# Mutating a minibinder against UPF0234 protein A3I63_09460

The starting design is a 63-residue, three-helix minibinder set against UPF0234 protein A3I63_09460 from unclassified Betaproteobacteria. All structures and binding effects here are computed, not measured.

Target sequence (possibly one domain): MPSFDIVSQVNAQEVRNAVEQANKEIQNRFDFKGSDARIEQAELVLSVFGDDEFKLGQVLDVLRARLTKRSVDVRCLEQGAIEKISGDKVKRAVTVRTGVPQDRGKQIQKLLKDAKLKVSASIQGDAVRVAGAKKDDLQAAMQLVRKNVTDLPLQMINFRD

Starting design: QSPLFRLAYRQFRRQMRRMYRAFEGGDPALPYTREDARQLARMVATNPLYRRLFLRYLRELRQ

Modelled complex:
């Protein structure tokens, strides 16, 4: 039976490379000179630092641009609260999410059912498998999901006949 | 003006005054180079926020 998987995958090496390039840009830009602006990485948690809230926002802008240049969809980022640290400086944890959350998997199942497409959707760990008799129905399911689930990056992979 | 814009402008004005002293005053303690001036020009040309900050700075110089 024709099928495909909906996943939300992130290339961890490209995230590391993007963080490295973002920090190099911050070290070389005139508008960061004399500041404590930087990004520290622990696995998929990125700690963003700045001397004030405006500079923190600028560091985030650099990070997003470098991730985008490396084809990392920045919708995978989940920003935590701004925390005040010593010297009145600020930081913010930014988590790189991976996988399709169960609530989003259920959302996809409901979306496809409500549209009455002749497909079935099953949650397979951190992915959603969509199966149907006709490839046209699978194509319609992909388009519907892309149009309606816009708050995280999704990829359609593992196409089968 | 928003509080975040006022903070941004204060930072921008500080950088502009330091850059001016480095180039016009010949102050060797200030760490600015001509590449920094080129970066500023590019950012003003391509970034609406920096354009707003720069225009605000120019208006204040007239006073």
């Amino acid at each position: 039976m024709p099928s495909f998987d909906i996943v939300s995958q992130v290339n961890a090496q490209e995230v590391r490379n993007a963080v490295e390039q973002a920090n190099k840009e911050i070290q070389n830009r005139f508008d960061f000179k004399g500041s404590d602006a930087r990004i520290e990485q622990a696995e998929l948690v990125l700690s963003v630092f700045g001397d004030d809230e405006f500079k923190l926002g600028q560091v985030l802008d650099v990070l997003r641009a470098r991730l985008t240049k490396r084809s990392v969809d920045v919708r995978c980022l989940e920003q935590g609260a701004i925390e005040k640290i010593s010297g009145d400086k600020v930081k913010r944890a930014v988590t790189v999410r991976t996988g399709v959350p169960q609530d989003r998997g259920k959302q996809i199942q409901k979306l496809l059912k409500d549209a009455k497409l002749k497909v079935s959707a099953s949650i397979q760990g951190d992915a959603v498998r969509v199966a149907g008799a006709k490839k046209d129905d699978l194509q319609a399911a992909m388009q519907l999901v892309r149009k309606n689930v816009t708050d995280l990056p999704l990829q359609m992979i593992n196409f089968r006949d | 003006q928003s509080p975040l814009f006022r903070l941004a402008y204060r930072q921008f004005r500080r950088q502009m005054r330091r850059m001016y002293r480095a180039f016009e005053g010949g102050d060797p303690a200030l760490p600015y180079t001509r590449e920094d001036a080129r970066q500023l020009a590019r950012m003003v040309a391509t970034n609406p926020l920096y354009r707003r900050l720069f225009l605000r700075y120019l208006r204040e110089l007239r006073q």

Binder M19, D36, Q39, L40 and M43 surround target F30, while binder L4, L7, A8 and L49 meet target F54. Each round mutates the template, the best design so far, and is judged against it.

## Round 1: L40A

Binder L40, in helix 2, rests against target F30. Evaluate L40A: predicted better binder, worse binder, or equivalent?

Result: Better binder, and the new template. Alanine still touches the ring, so the smaller side chain may relieve crowding.

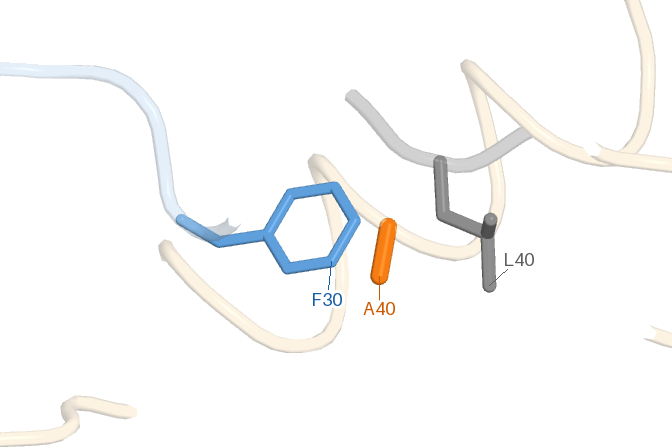
L40A beside target F30, with the old side chain gray, the new one orange and target residues blue. Here and below, any dashes link polar atoms that lie close in one sampled model; the text follows the consensus of the predictions, so the two can differ.

## Round 2: Q15N

Binder Q15, in helix 1, hydrogen-bonds to the backbone of target K33. Tighter or looser predicted binding after Q15N?

Result: Neither, really; the template stays. The shorter amide bonds to target D31's backbone and touches target F30, apparently an even trade.

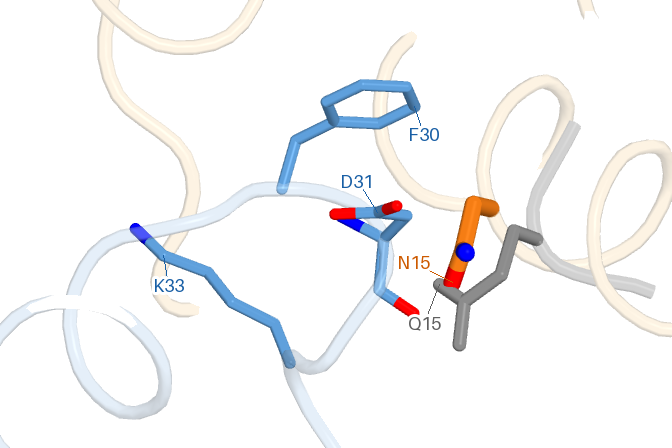
Q15N with target F30, D31 and K33.

## Round 3: Y50N

Binder Y50, in helix 3, contacts target F30 and hydrogen-bonds to target D31 and Q58. Pick the word for Y50N's predicted binding: stronger or weaker?

Result: Far weaker, with no reliable placement. Asparagine is probably too short to replace tyrosine's ring and hydroxyl.

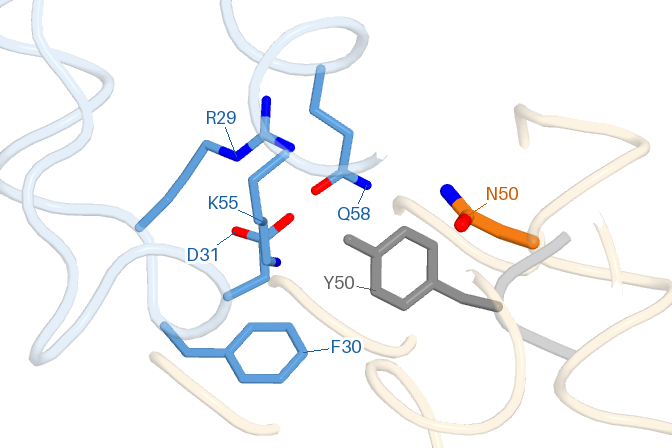
Y50N with target F30, D31 and Q58.

## Round 4: Y32Q + Y50L

Binder Y32, in a loop, leans on target K33; binder Y50 meets target F30, D31 and Q58. Evaluate the pair: predicted better, worse, or equivalent?

Result: Far worse, and the binding position becomes uncertain. Leucine's side chain cannot hydrogen-bond, but either mutation could contribute.

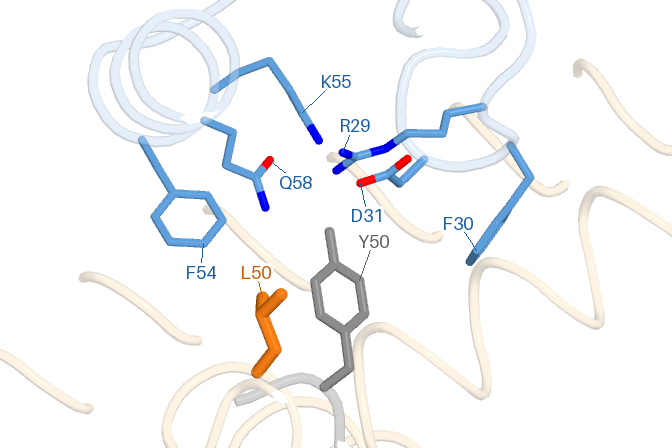
Y50L with target F30, D31 and Q58.

## Round 5: P31N

Binder P31, in the loop, touches target K33 and makes a backbone hydrogen bond with it. Tighter or looser predicted binding after P31N?

Result: Tighter, so this becomes the template. The bond persists, and binder M16 now reaches target F30. Removing proline's constraint may let the loop settle.

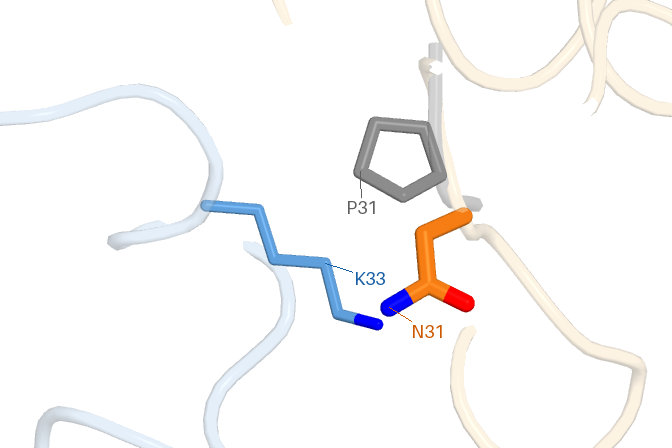
P31N with target K33.

## Round 6: R14E

Binder R14, in helix 1, only grazes target K33 and G34. Is R14E's predicted binding stronger or weaker?

Result: Weaker. Glutamate makes no lasting contact, binder M16 leaves target F30, and binder Q15 switches its backbone partner from target K33 to D31. Negative charge may suit this aspartate-bearing surface poorly.

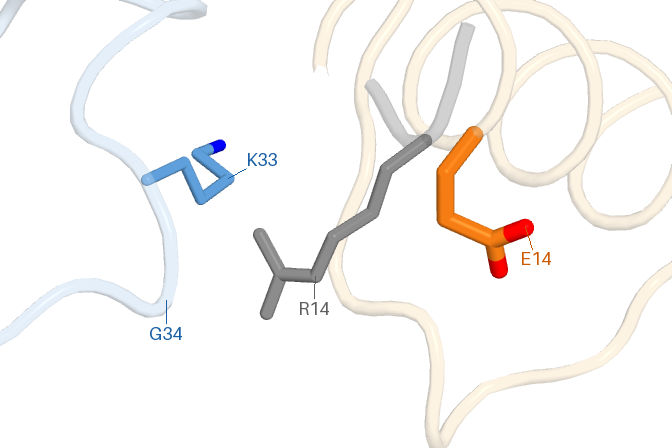
R14E with target K33 and G34.

## Round 7: R18L + Y50F

Binder R18, in helix 1, brushes target G34; binder Y50 hydrogen-bonds to target D31 and Q58. Evaluate the pair: predicted better, worse, or equivalent?

Result: Far worse. Leucine makes no lasting contact, and phenylalanine touches target D31 without either hydrogen bond. The missing hydroxyl is a likely cause, though R18L may contribute.

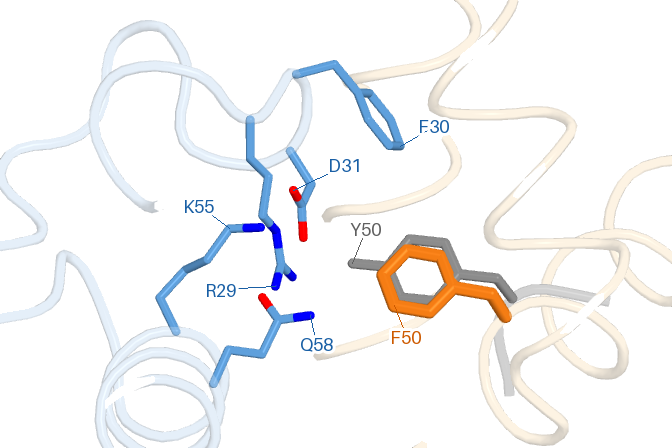
Y50F with target F30, D31 and Q58.

## Round 8: M43K

Binder M43, in helix 2, lies against target F30. Tighter or looser predicted binding after M43K?

Result: Far looser, with no dependable docking. Lysine probably puts a charge into the nonpolar pocket around the ring.

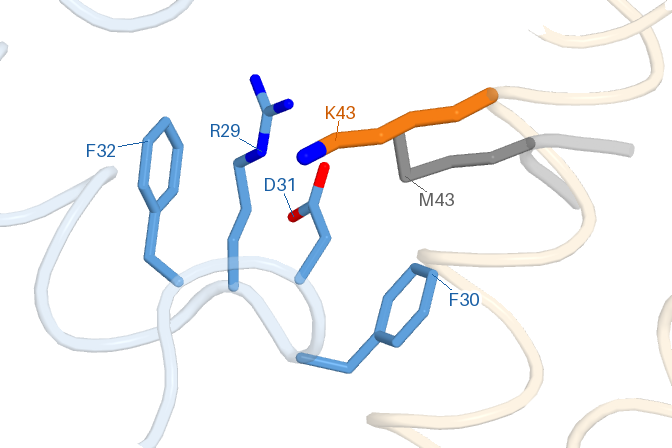
M43K laid onto the earlier design's pose, with target R29, F30 and D31.

## Round 9: Y32W

Binder Y32 lies along target K33. Pick the word for Y32W's predicted binding: stronger or weaker?

Result: Weaker. Tryptophan adds contact with target F30, but binder M16 and M19 lose theirs. The larger ring seems to displace useful neighbours.

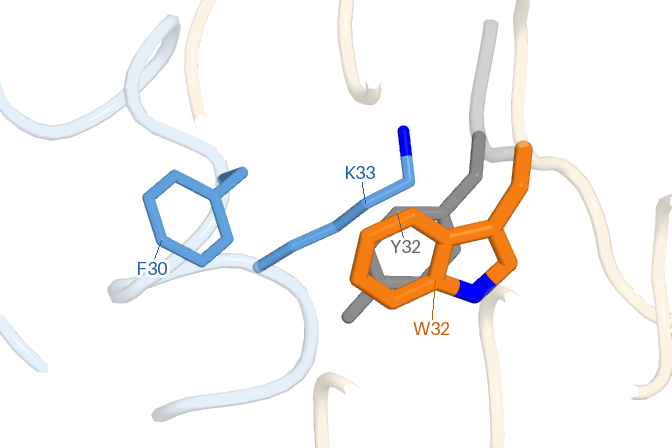
Y32W with target F30 and K33.

## Round 10: M16E

Binder M16, in helix 1, touches target F30. Evaluate M16E: predicted better binder, worse binder, or equivalent?

Result: Far worse, with no clear binding position. A charge may disturb the pocket or the binder's own fold.

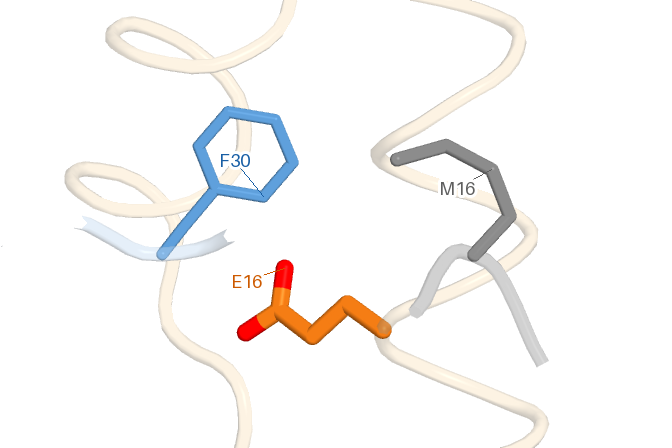
M16E laid onto the earlier design's pose, with target F30.

## Round 11: Y50D

Binder Y50 contacts target F30 and bonds to target D31 and Q58. Tighter or looser predicted binding after Y50D?

Result: Far looser, and not reliably placed. Like asparagine, aspartate lacks tyrosine's reach, and it may also repel target D31.

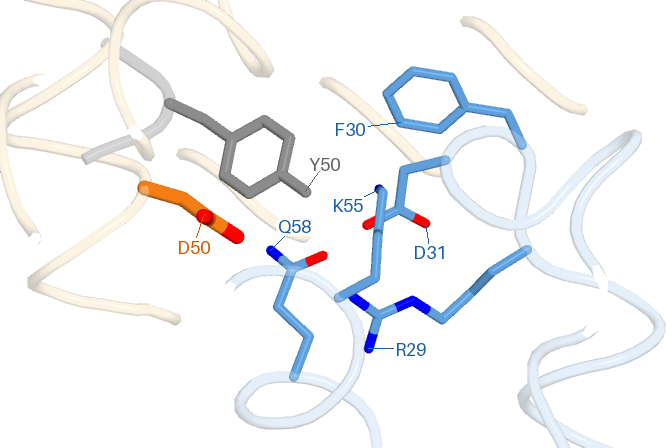
Y50D with target F30, D31 and Q58.

## Round 12: L4A

Binder L4, in helix 1, sits against target F54. Is L4A's predicted binding stronger or weaker?

Result: Weaker. Alanine loses the contact, presumably being too small. Binder L7 picks up target D52 and F54 without making up the loss.

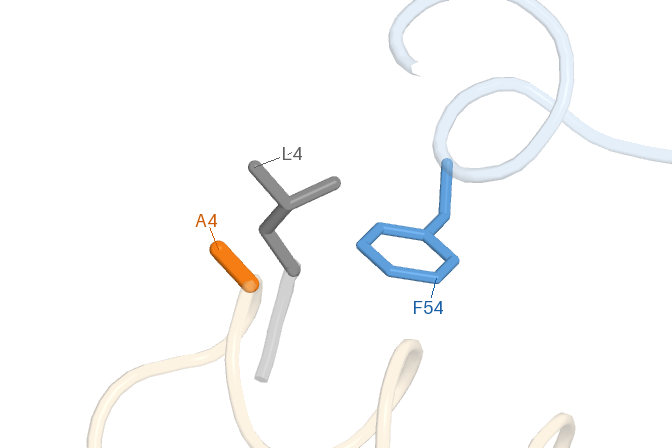
L4A with target F54.

## Round 13: D36H

Binder D36, in helix 2, touches target F30 and forms a salt bridge with target K33. Evaluate D36H: predicted better, worse, or equivalent?

Result: Far worse, with no trustworthy placement. Histidine is bulkier and lacks the negative charge, so both fit and salt bridge probably suffer.

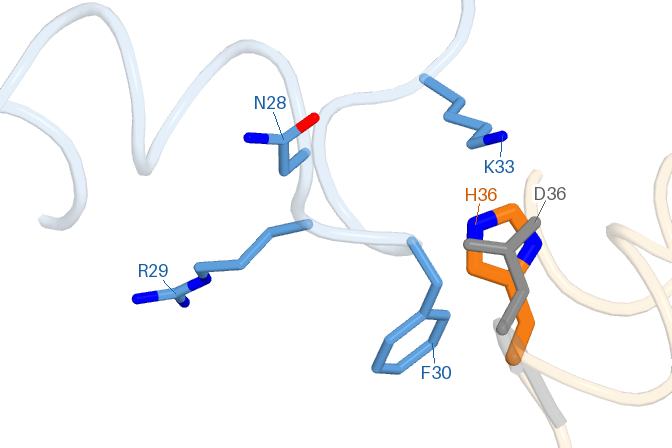
D36H laid onto the earlier design's pose, with target F30 and K33.

## Round 14: Q39Y + M43V

In helix 2, binder Q39 hydrogen-bonds to the backbone of target N28 and F30, and binder M43 touches that F30. Tighter or looser predicted binding after both mutations?

Result: Far looser, and the docking is uncertain. Tyrosine may spoil the backbone bonds and valine may fall short of the ring; their effects cannot be separated.

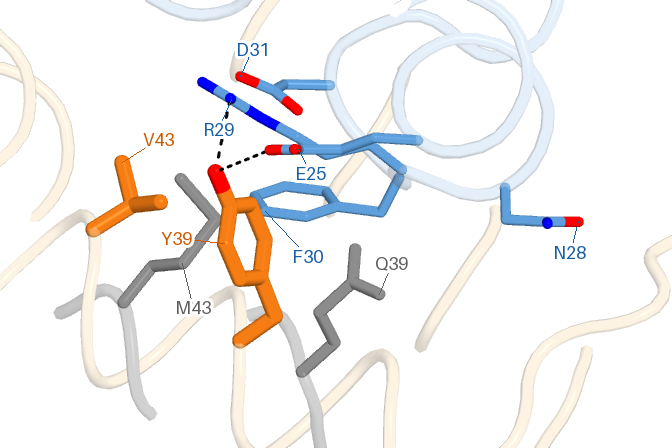
Q39Y + M43V with target N28, R29 and F30.

## Round 15: L4I

Binder L4 contacts target F54. Pick the word for L4I's predicted binding: stronger or weaker?

Result: Stronger, giving a new template. Isoleucine touches target E53 as well as F54, and binder L7 meets target D52. It keeps the nonpolar bulk alanine lacked, in a shape that seems to fit better.

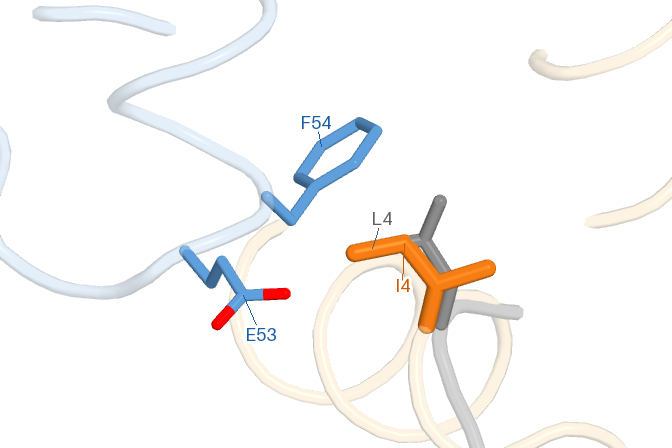
L4I with target E53 and F54.

## Round 16: D36E

Binder D36 touches target F30 and pairs with target K33. Evaluate D36E: predicted better binder, worse binder, or equivalent?

Result: Worse. The salt bridge survives, but binder Q11 leaves target K55, and binder R14 loses a hydrogen bond to target G34's backbone. The extra length may shift the binder.

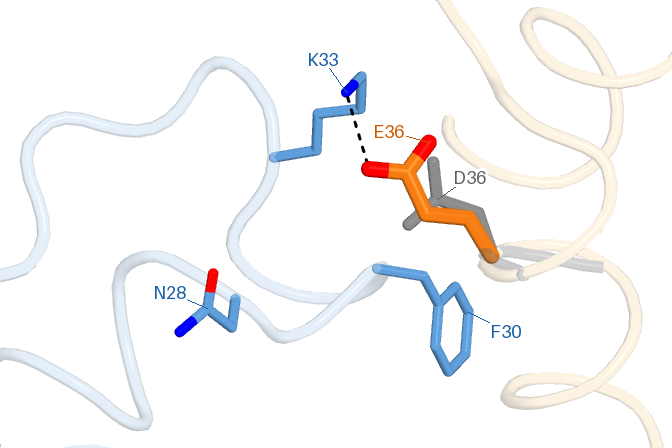
D36E with target F30 and K33.

## Round 17: Q11H + Q15N

In helix 1, binder Q11 bonds to target D52 and touches K55; binder Q15 touches target F30 and D31 and bonds to K33's backbone. Tighter or looser predicted binding after both mutations?

Result: Tighter, and both enter the template. Histidine keeps glutamine's contacts and, along with binder L7, gains target F54; asparagine retains only target F30. Q15N was neutral on an earlier template, hinting that histidine's ring helps, but Q11H is never tested alone.

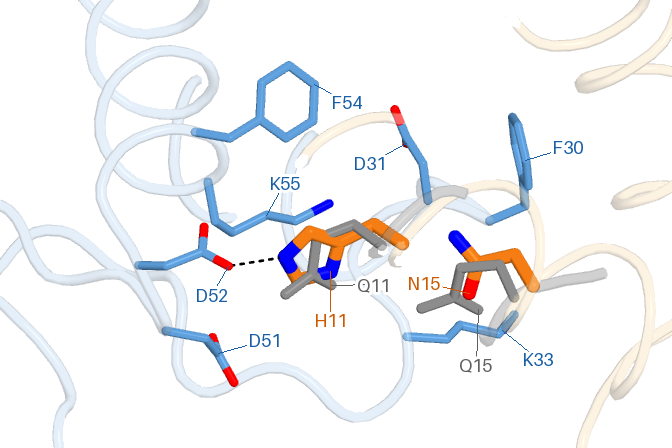
Q11H + Q15N with target F30, D52, F54 and K55.

## Round 18: A22S

Binder A22, in helix 1, has no lasting target contact. Is A22S's predicted binding stronger or weaker?

Result: Neither; about equal, so the template stays. Serine also makes no lasting contact, which probably explains the indifference.

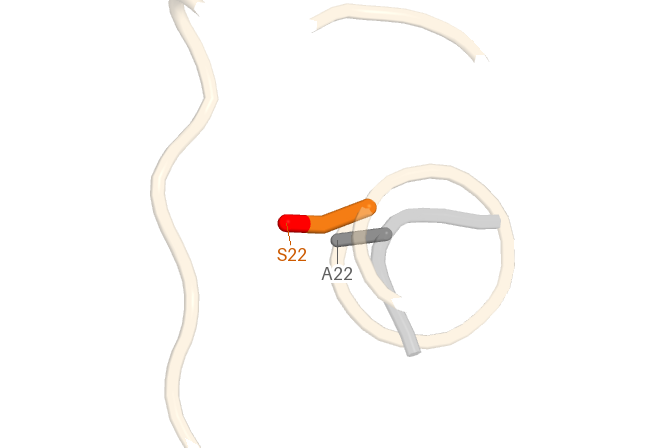
A22S, with no target residue close enough to draw.

## The final design

The best design, from round 17, carries L4I + Q11H + Q15N + P31N + L40A. It is predicted to bind far better than the start, with a confidently modelled interface.

Final sequence: QSPIFRLAYRHFRRNMRRMYRAFEGGDPALNYTREDARQAARMVATNPLYRRLFLRYLRELRQ

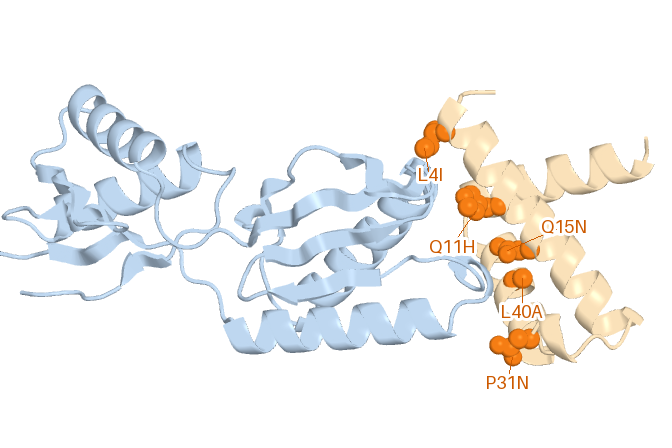
The whole final complex, target pale blue and binder pale orange, with side chains that differ from the start as orange spheres.

## What this target wants

The predictions favor enclosing two target phenylalanines. Around target F30, they favor methionine at binder positions 16, 19 and 43, with a small alanine at 40. At target F54, they favor isoleucine at binder 4, supported by binder L7, A8, L49 and probably H11.

Polar anchors complete the interface: binder Y50 for target D31 and Q58, the short acidic binder D36 for target K33, and binder Q39 for target F30's backbone. Asparagine is preferred to proline at binder 31.

The predictions discourage lysine at binder 43, glutamate at 14 or 16, extra bulk at 32 or 36, and alanine at 4. Every variant replacing binder Y50, alone or with another mutation, is predicted to bind far worse.